# Editing a nanobody against an LprI-like domain

A tryptophan sits in one of the target's helices, with an arginine beside it and a partly greasy loop just beyond. This site belongs to the lysozyme inhibitor LprI-like N-terminal domain-containing protein from Rhodomicrobium, and the binder is a nanobody. All structures and outcomes here are computed predictions, not measurements.

Target sequence: MRIFFAFFICMAASSHARAEEVRQPLDACLDKAMSTAATVDCIGRDFERNDAELNRIYKTLLEKNSSEDDAQEIRGRLIESQRAWLKFRDTNCNWRGSVMLGGTGEKVIVSGCVNQMTIDRVKELKAD

Starting nanobody: EVQLVESGGGLVQAGGSLRLSCVASGIIIKDNGMAWYRQPPGNERDWVATIWGRGKYYADSVKGRFTVSRDNAKNTLYLQMNSLEPEDTATYYCWDINRPIWGQGTLVTVSS

Backbone model:
């Protein structure tokens, strides 16, 4: 436990196991969820975090090269792309949830889909 | 051609366990939204579990007893079913949420 007597045992096993088991906030919330409604709430909170990050990155891309004539055209293409993507995300996820229309889990599928597509879009826009 | 093939079903006593497999071909299931559904005899299809990204989601009736997972190297989705009850008797299907493709299903019968 203390560093002095633990010098011969680098705590490697504990450190490696701890690092591999770091939980994301969504995972921790889902572990405590006892109902479908609580599960949807967990996903909703994760979505709020990811949506905020998406908006932050989108604003950064909009401001990139904003002082150039070519920047107006590039910005317009980004705006159109993002609007189309948002519409696709929402309509696609609603459609995917319809496999369970009127049954259990529809809201879980829809909200999970929306959240995951948002996570993926953040990664995509960060790579630029 | 995209195919999903379920297996691992069979007859089991109440309280027993089964592990279902769903082997995908023609697509890579890594990071896809994948789900398990079941259709009890004479009834409509019910959602069982979903895995998408790191998220694993379960119907209330199976939470704590069933675990969904996947092996990306084998392109295979799994459903570990423990503490099986007669009410779990159904044909189980895997589903790619991003594509409207059903497999043939695998029958699970839980006897009391």
């Amino acid at each position: 436990m203390r560093i002095f007597f633990a010098f011969f045992i680098c705590m490697a096993a504990s450190s490696h196991a701890r690092a591999e088991e770091v939980r994301q906030p969504l995972d921790a919330c889902l572990d405590k969820a006892m109902s479908t409604a609580a599960t949807v709430d967990c996903i909703g909170r994760d979505f709020e975090r990811n949506d905020a990050e998406l908006n932050r990155i989108y604003k950064t891309l909009l401001e990139k090269n904003s002082s150039e004539d070519d920047a107006q055209e590039i910005r317009g293409r980004l705006i159109e792309s993002q609007r189309a993507w948002l519409k696709f995300r929402d309509t696609n996820c609603n459609w995917r949830g319809s496999v369970m229309l009127g049954g259990t889990g529809e809201k879980v599928i829809v909200s999970g889909c929306v959240n995951q597509m948002t996570i993926d879009r953040v990664k995509e826009l960060k790579a630029d | 051609e995209v195919q999903l093939v379920e297996s691992g079903g069979g007859l089991v006593q109440a309280g027993g366990s089964l592990r279902l497999s769903c082997v995908a071909s023609g697509i890579i299931i890594k990071d896809n939204g994948m789900a398990w559904y079941r259709q009890p005899p004479g009834n409509e299809r019910d959602w069982v579990a979903t895995i998408w990204g790191r998220g694993k989601y379960y119907a209330d009736s199976v939470k704590g007893r069933f675990t969904v997972s996947r092996d990306n190297a084998k392109n295979t989705l799994y459903l570990q079913m423990n503490s099986l009850e007669p009410e779990d008797t159904a044909t189980y299907y895997c589903w790619d949420i991003n594509r409207p493709i059903w497999g043939q299903g695998t029958l699970v019968t839980v006897s009391s």

Numbering runs sequentially along each chain, with no antibody scheme. Edits are always to the binder, and each variant is made from the running best.

## W52H

Does W52H compromise predicted binding? Yes, it does. The binder's Trp52, in CDR2, lies against the target's Cys113 and Gln116, while the histidine variant has no reliable pose. A smaller, more polar ring probably covers this helical patch less well.

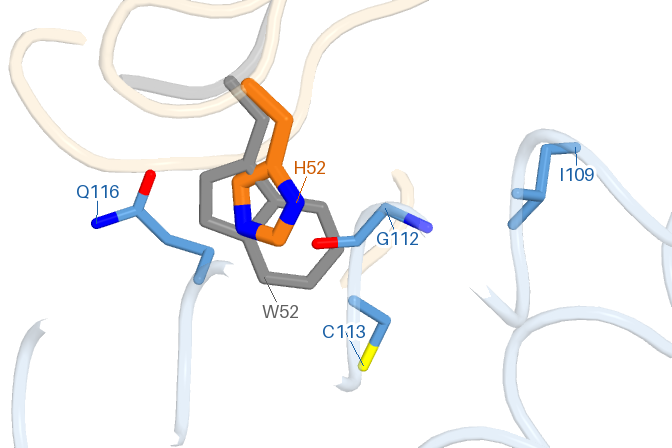
W52H near the target's Cys113 and Gln116, with the old side chain gray, the new one orange and target residues blue. The close-ups each come from a single predicted structure, whose polar contacts are dashed; a bond that most other predictions lack is treated as absent in the text.

## T50D, W52Y and Y57W

Might this CDR2 variant be expected to bind more poorly? Yes, poorer binding is expected, and its placement is uncertain. The binder's Tyr57 normally nestles among the target's Leu30, Thr39, Ile43 and Val108. Changing it and Trp52, while adding a charge near the target's oily Ile109, leaves several possible culprits.

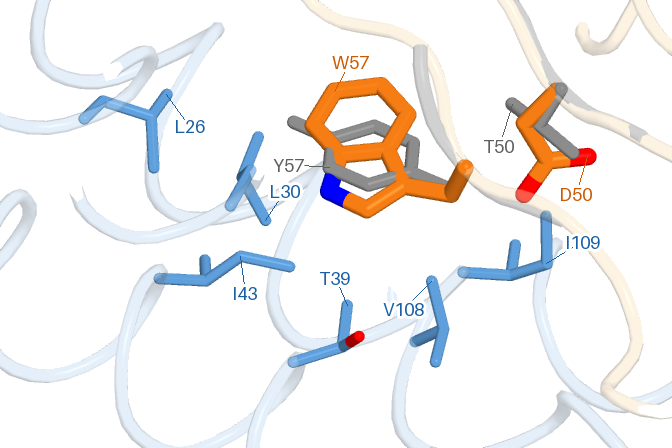
Y57W and T50D, overlaid on the earlier pose, near the target's Leu30, Ile43, Val108 and Ile109.

## I28N

Would the I28N variant be predicted to bind less well? No, comparable binding is predicted. Neither side chain at this CDR1 position keeps hold of the target. The binder's Pro100 loses contact with the target's Trp95, at no evident cost. The starting design stays.

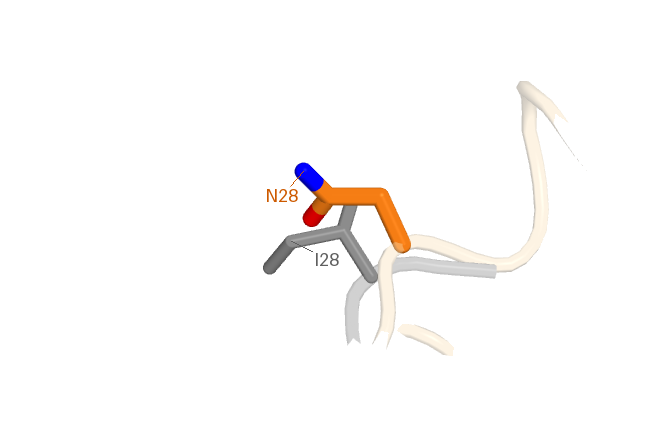
I28N, with no target residue near enough to draw.

## R54K, I97N and N98I

Is this variant expected to bind worse than the running best? Yes, it is predicted to, and no convincing pose emerges. Beforehand, the binder's Arg54 forms a salt bridge with the target's Asp27. In CDR3, Ile97 and Asn98 make backbone hydrogen bonds with the target's Arg96, and Ile97 also presses on Ile109. A polar residue at 97 may spoil that packing, though no edit is isolated.

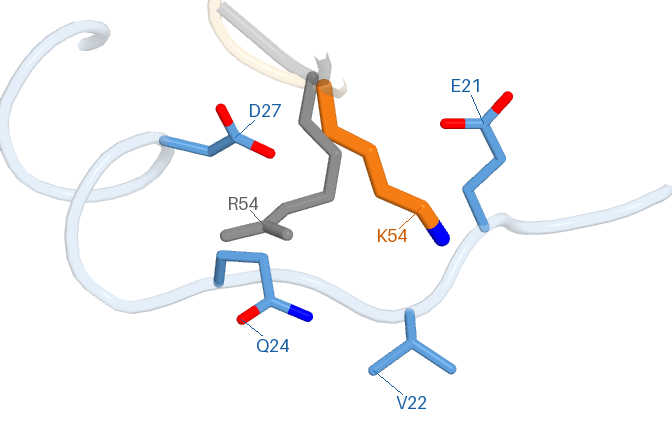
R54K near the target's Gln24 and Asp27.

## R54G, Y57F and I97G

How do these edits affect the computed favorability of binding? It goes down, with no dependable pose. The glycines remove side chains that meet the target's Asp27, Arg96 and Ile109, and phenylalanine drops the tyrosine's hydroxyl. Lost packing is a plausible cause.

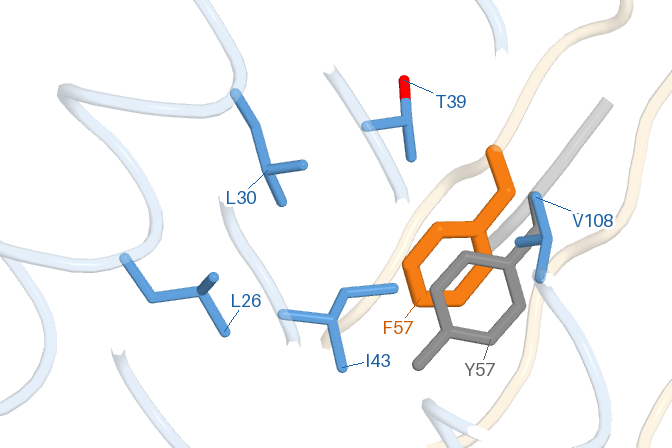
Y57F among the target's Leu30, Thr39, Ile43 and Val108.

## G53D, G55L and N98R

Do these edits improve or worsen predicted binding? Neither, so they are left behind. The binder's Asp53 only grazes the target's Gln116, as glycine did, while Leu55 gains contact with the target's Leu26. The binder's Arg98 rests against the target's Arg96 in place of the earlier backbone hydrogen bond.

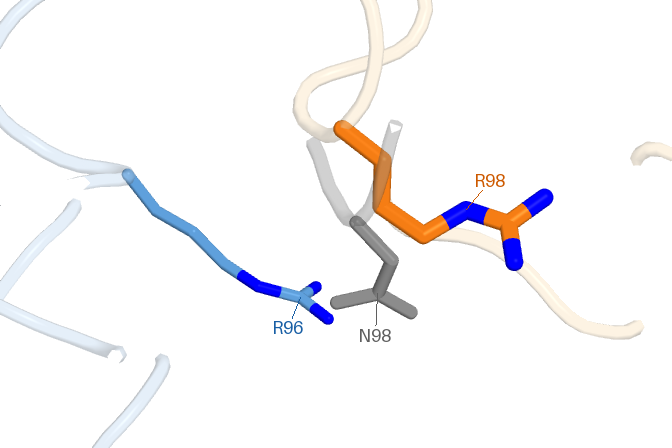
N98R beside the target's Arg96.

## N98S

Does N98S compromise modelled binding? No, it matches the running best, which stays in place. Serine keeps the backbone hydrogen bond to the target's Arg96, suggesting that this bond does not need asparagine's side chain.

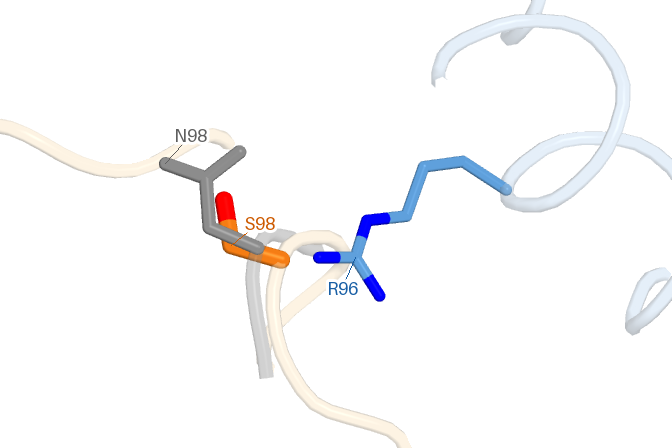
N98S next to the target's Arg96.

## R99N

Might R99N be expected to bind more poorly? No, it is predicted to bind better, and it becomes the running best. Both side chains at this CDR3 position merely brush the target's Arg96, so contacts don't explain the gain. Removing a positive charge near that arginine may ease repulsion.

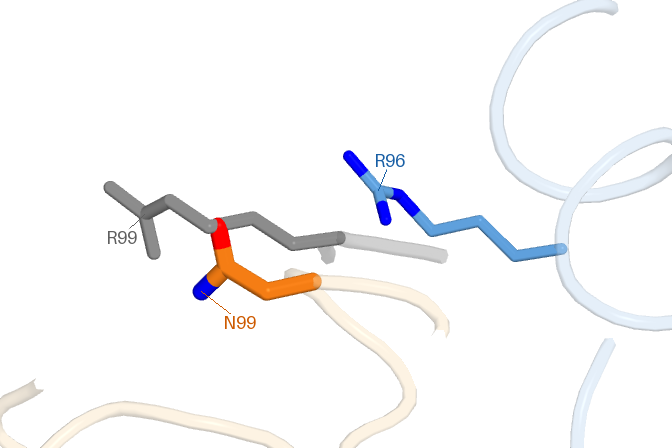
R99N near the target's Arg96.

## N32H, R54E and P100R

Would a variant with this trio be predicted to bind less well? No, far better binding is predicted, and all three edits carry forward. Where the binder's Pro100 lay near the target's Trp95, Arg100 packs against it and hydrogen bonds to its backbone and to the target's Ser98. Arginine suits such a spot, with a long stem for packing and a tip that donates hydrogen bonds.

Meanwhile, the binder's Glu54 gives up the salt bridge to the target's Asp27, and position 32 still makes no lasting contact. Arg100 is a tempting explanation, but the credit belongs to the set.

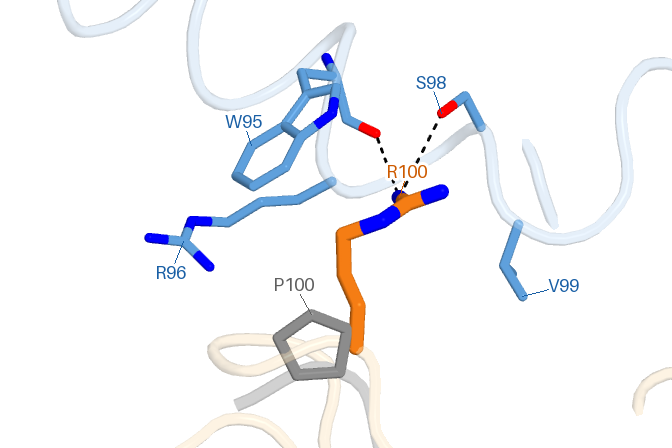
P100R beside the target's Trp95, Arg96, Ser98 and Val99.

## K56Y, Y57W and Y58F

Is this aromatic variant expected to bind worse than the running best? Yes, the prediction is worse. The binder's Trp57 keeps tyrosine's partners and adds the target's Gly112, while positions 56 and 58 remain peripheral. Despite some new contacts elsewhere, the framework's Asp60 loses its hydrogen bonds to the target's Thr36. The added bulk may shift how the nanobody sits.

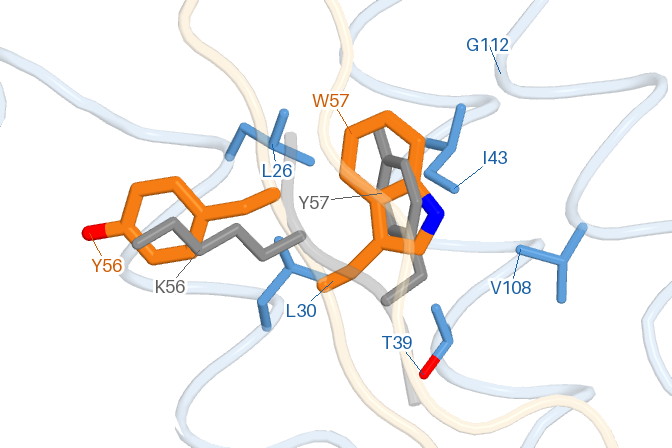
Y57W and K56Y near the target's Leu30, Thr39, Ile43, Val108 and Gly112.

## T50K, G53W and R100G

What do these edits do to the computed favorability of binding? It falls sharply, and the pose is unresolved. Glycine removes the side chain that engages the target's Trp95 and Ser98. Lysine and tryptophan may also crowd spots where small residues only skimmed the target's Ile109 and Gln116.

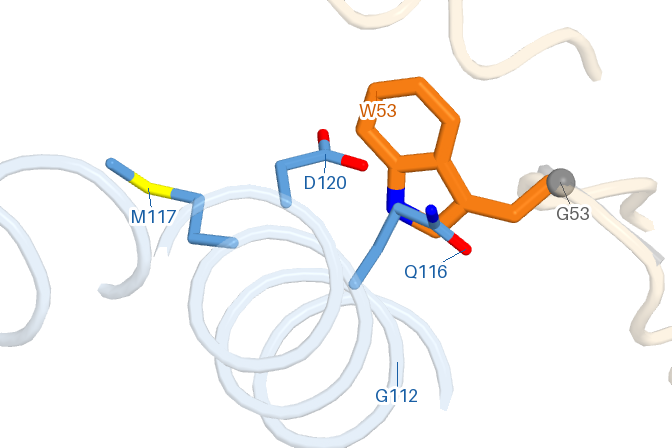
G53W, overlaid on the earlier pose, near the target's Gly112, Gln116, Met117 and Asp120.

## G55L, I97K and N98F

Do these edits improve or worsen predicted binding? They worsen it greatly, leaving no trustworthy pose. Leu55 appeared earlier in a neutral variant, so suspicion falls on CDR3. The binder's Lys97 would put a positive charge by the target's Arg96 and hydrophobic Ile109, though Phe98 could contribute too.

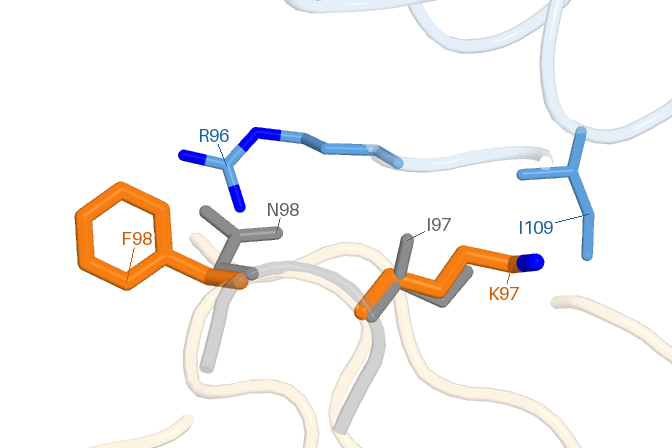
I97K and N98F, overlaid on the earlier pose, near the target's Arg96 and Ile109.

## I97W

Does I97W compromise predicted binding? Yes, severely. Tryptophan keeps isoleucine's contacts with the target's Arg96 and Ile109 and adds Val99. However, the binder's Arg100 loses its hydrogen bond to the target's Ser98, and Tyr57 parts from the target's Thr39. The big ring seems to unsettle the wider interface, so hydrophobicity alone is not enough here.

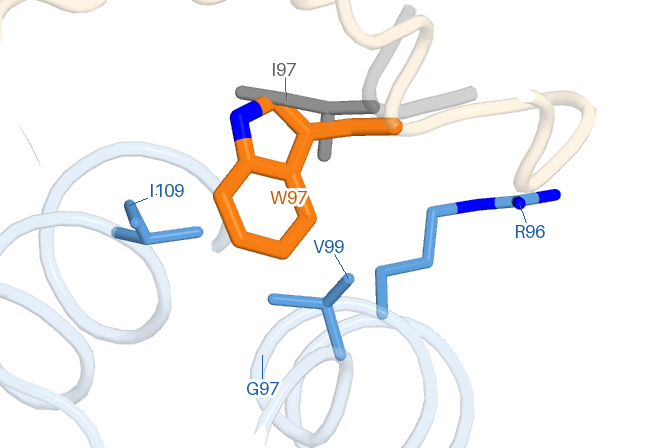
I97W among the target's Arg96, Val99 and Ile109.

## K30S, E54R and R100F

Might this variant be expected to bind more poorly? No, similar binding is expected, and the running best stays. The binder's Arg54 restores the salt bridge to the target's Asp27, and position 30 has no stable contact either way. Phe100 trades hydrogen bonds for packing on the target's Trp95, Arg96 and Val99. Either an aromatic ring serves well here or the salt bridge offsets a loss.

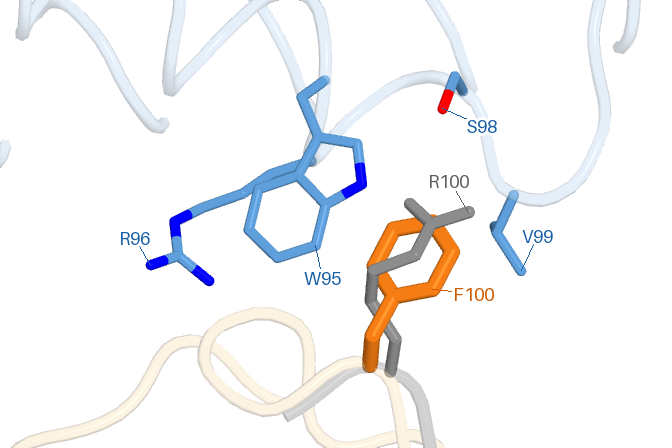
R100F beside the target's Trp95, Arg96, Ser98 and Val99.

## I28N, I97V and R100L

Would a variant with these edits be predicted to bind less well? Yes, its predicted binding is much weaker. The binder's shorter Val97 no longer reaches the target's Ile109. Leu100 touches the target's Trp95 and Arg96 but cannot make arginine's hydrogen bonds. Since I28N alone was neutral earlier, the CDR3 edits are the likelier cause.

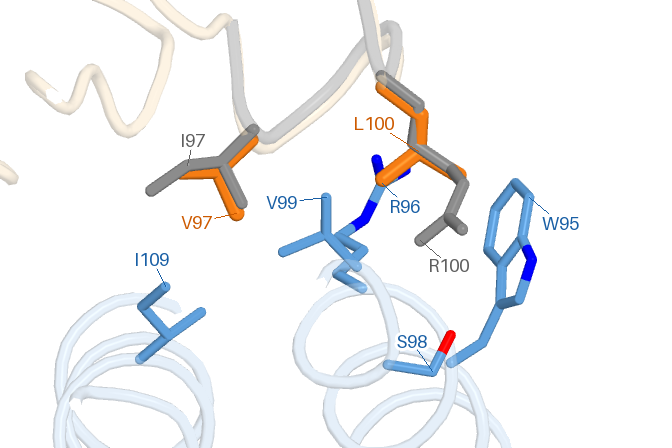
R100L and I97V near the target's Trp95, Arg96, Ser98 and Ile109.

## T50N, G53H and I97L

Is this variant expected to bind worse than the running best? Yes, it is predicted to. The binder's Asn50 and His53 gain packing on the target's Ile109 and Gln116, respectively, and Tyr37 and Trp52 add contacts. Yet Leu97, while still touching Ile109, loses both its packing and its backbone hydrogen bond with the target's Arg96, and Tyr57 leaves the target's Thr39. Isoleucine's branching may matter, though the other edits cloud that inference.

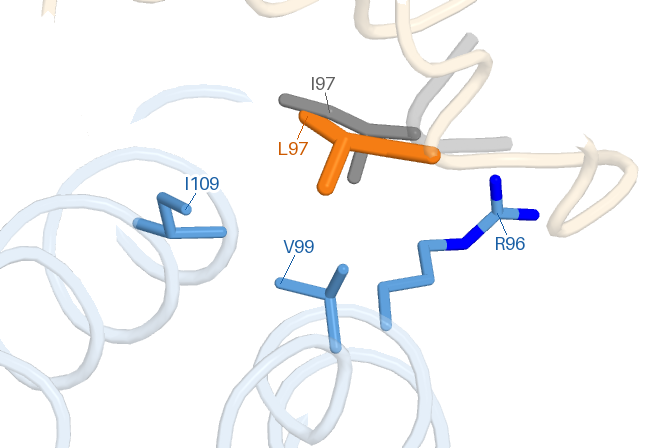
I97L among the target's Arg96, Val99 and Ile109.

## What this target wants

The best design overall carries N32H, R54E, R99N and P100R. It is predicted to bind far better than the start, with moderate confidence in the modelled interface.

Final nanobody: EVQLVESGGGLVQAGGSLRLSCVASGIIIKDHGMAWYRQPPGNERDWVATIWGEGKYYADSVKGRFTVSRDNAKNTLYLQMNSLEPEDTATYYCWDINNRIWGQGTLVTVSS

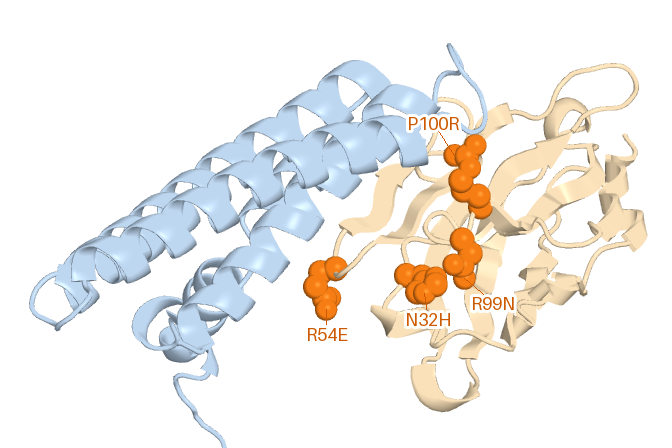
The final complex, with the target pale blue, the binder pale orange and changed side chains as orange spheres.

The predictions favor keeping the binder's Trp52 against the target's Cys113 and Gln116, and Tyr57 among Leu30, Thr39, Ile43 and Val108. The framework also carries the interface: its Tyr37, Arg45, Trp47 and Trp102, with CDR3's Trp95, cover the target's Val99, Met100, Gly105 and Val108, while Asp60 hydrogen bonds to the target's Thr36.

In CDR3, they favor isoleucine at 97, spanning the target's Arg96 and Ile109. Every variant replacing it is predicted to bind worse, though only tryptophan is tried alone. Position 98 accepts a small polar residue, and 99 prefers neutral asparagine to arginine. Position 100 suits a large side chain against the target's Trp95: arginine, or perhaps phenylalanine alongside Arg54. With Arg100 present, the salt bridge from 54 appears dispensable.

The predictions argue against shrinking Trp52, resizing or charging position 97, and adding bulk that gains local contacts at the expense of hydrogen bonds elsewhere.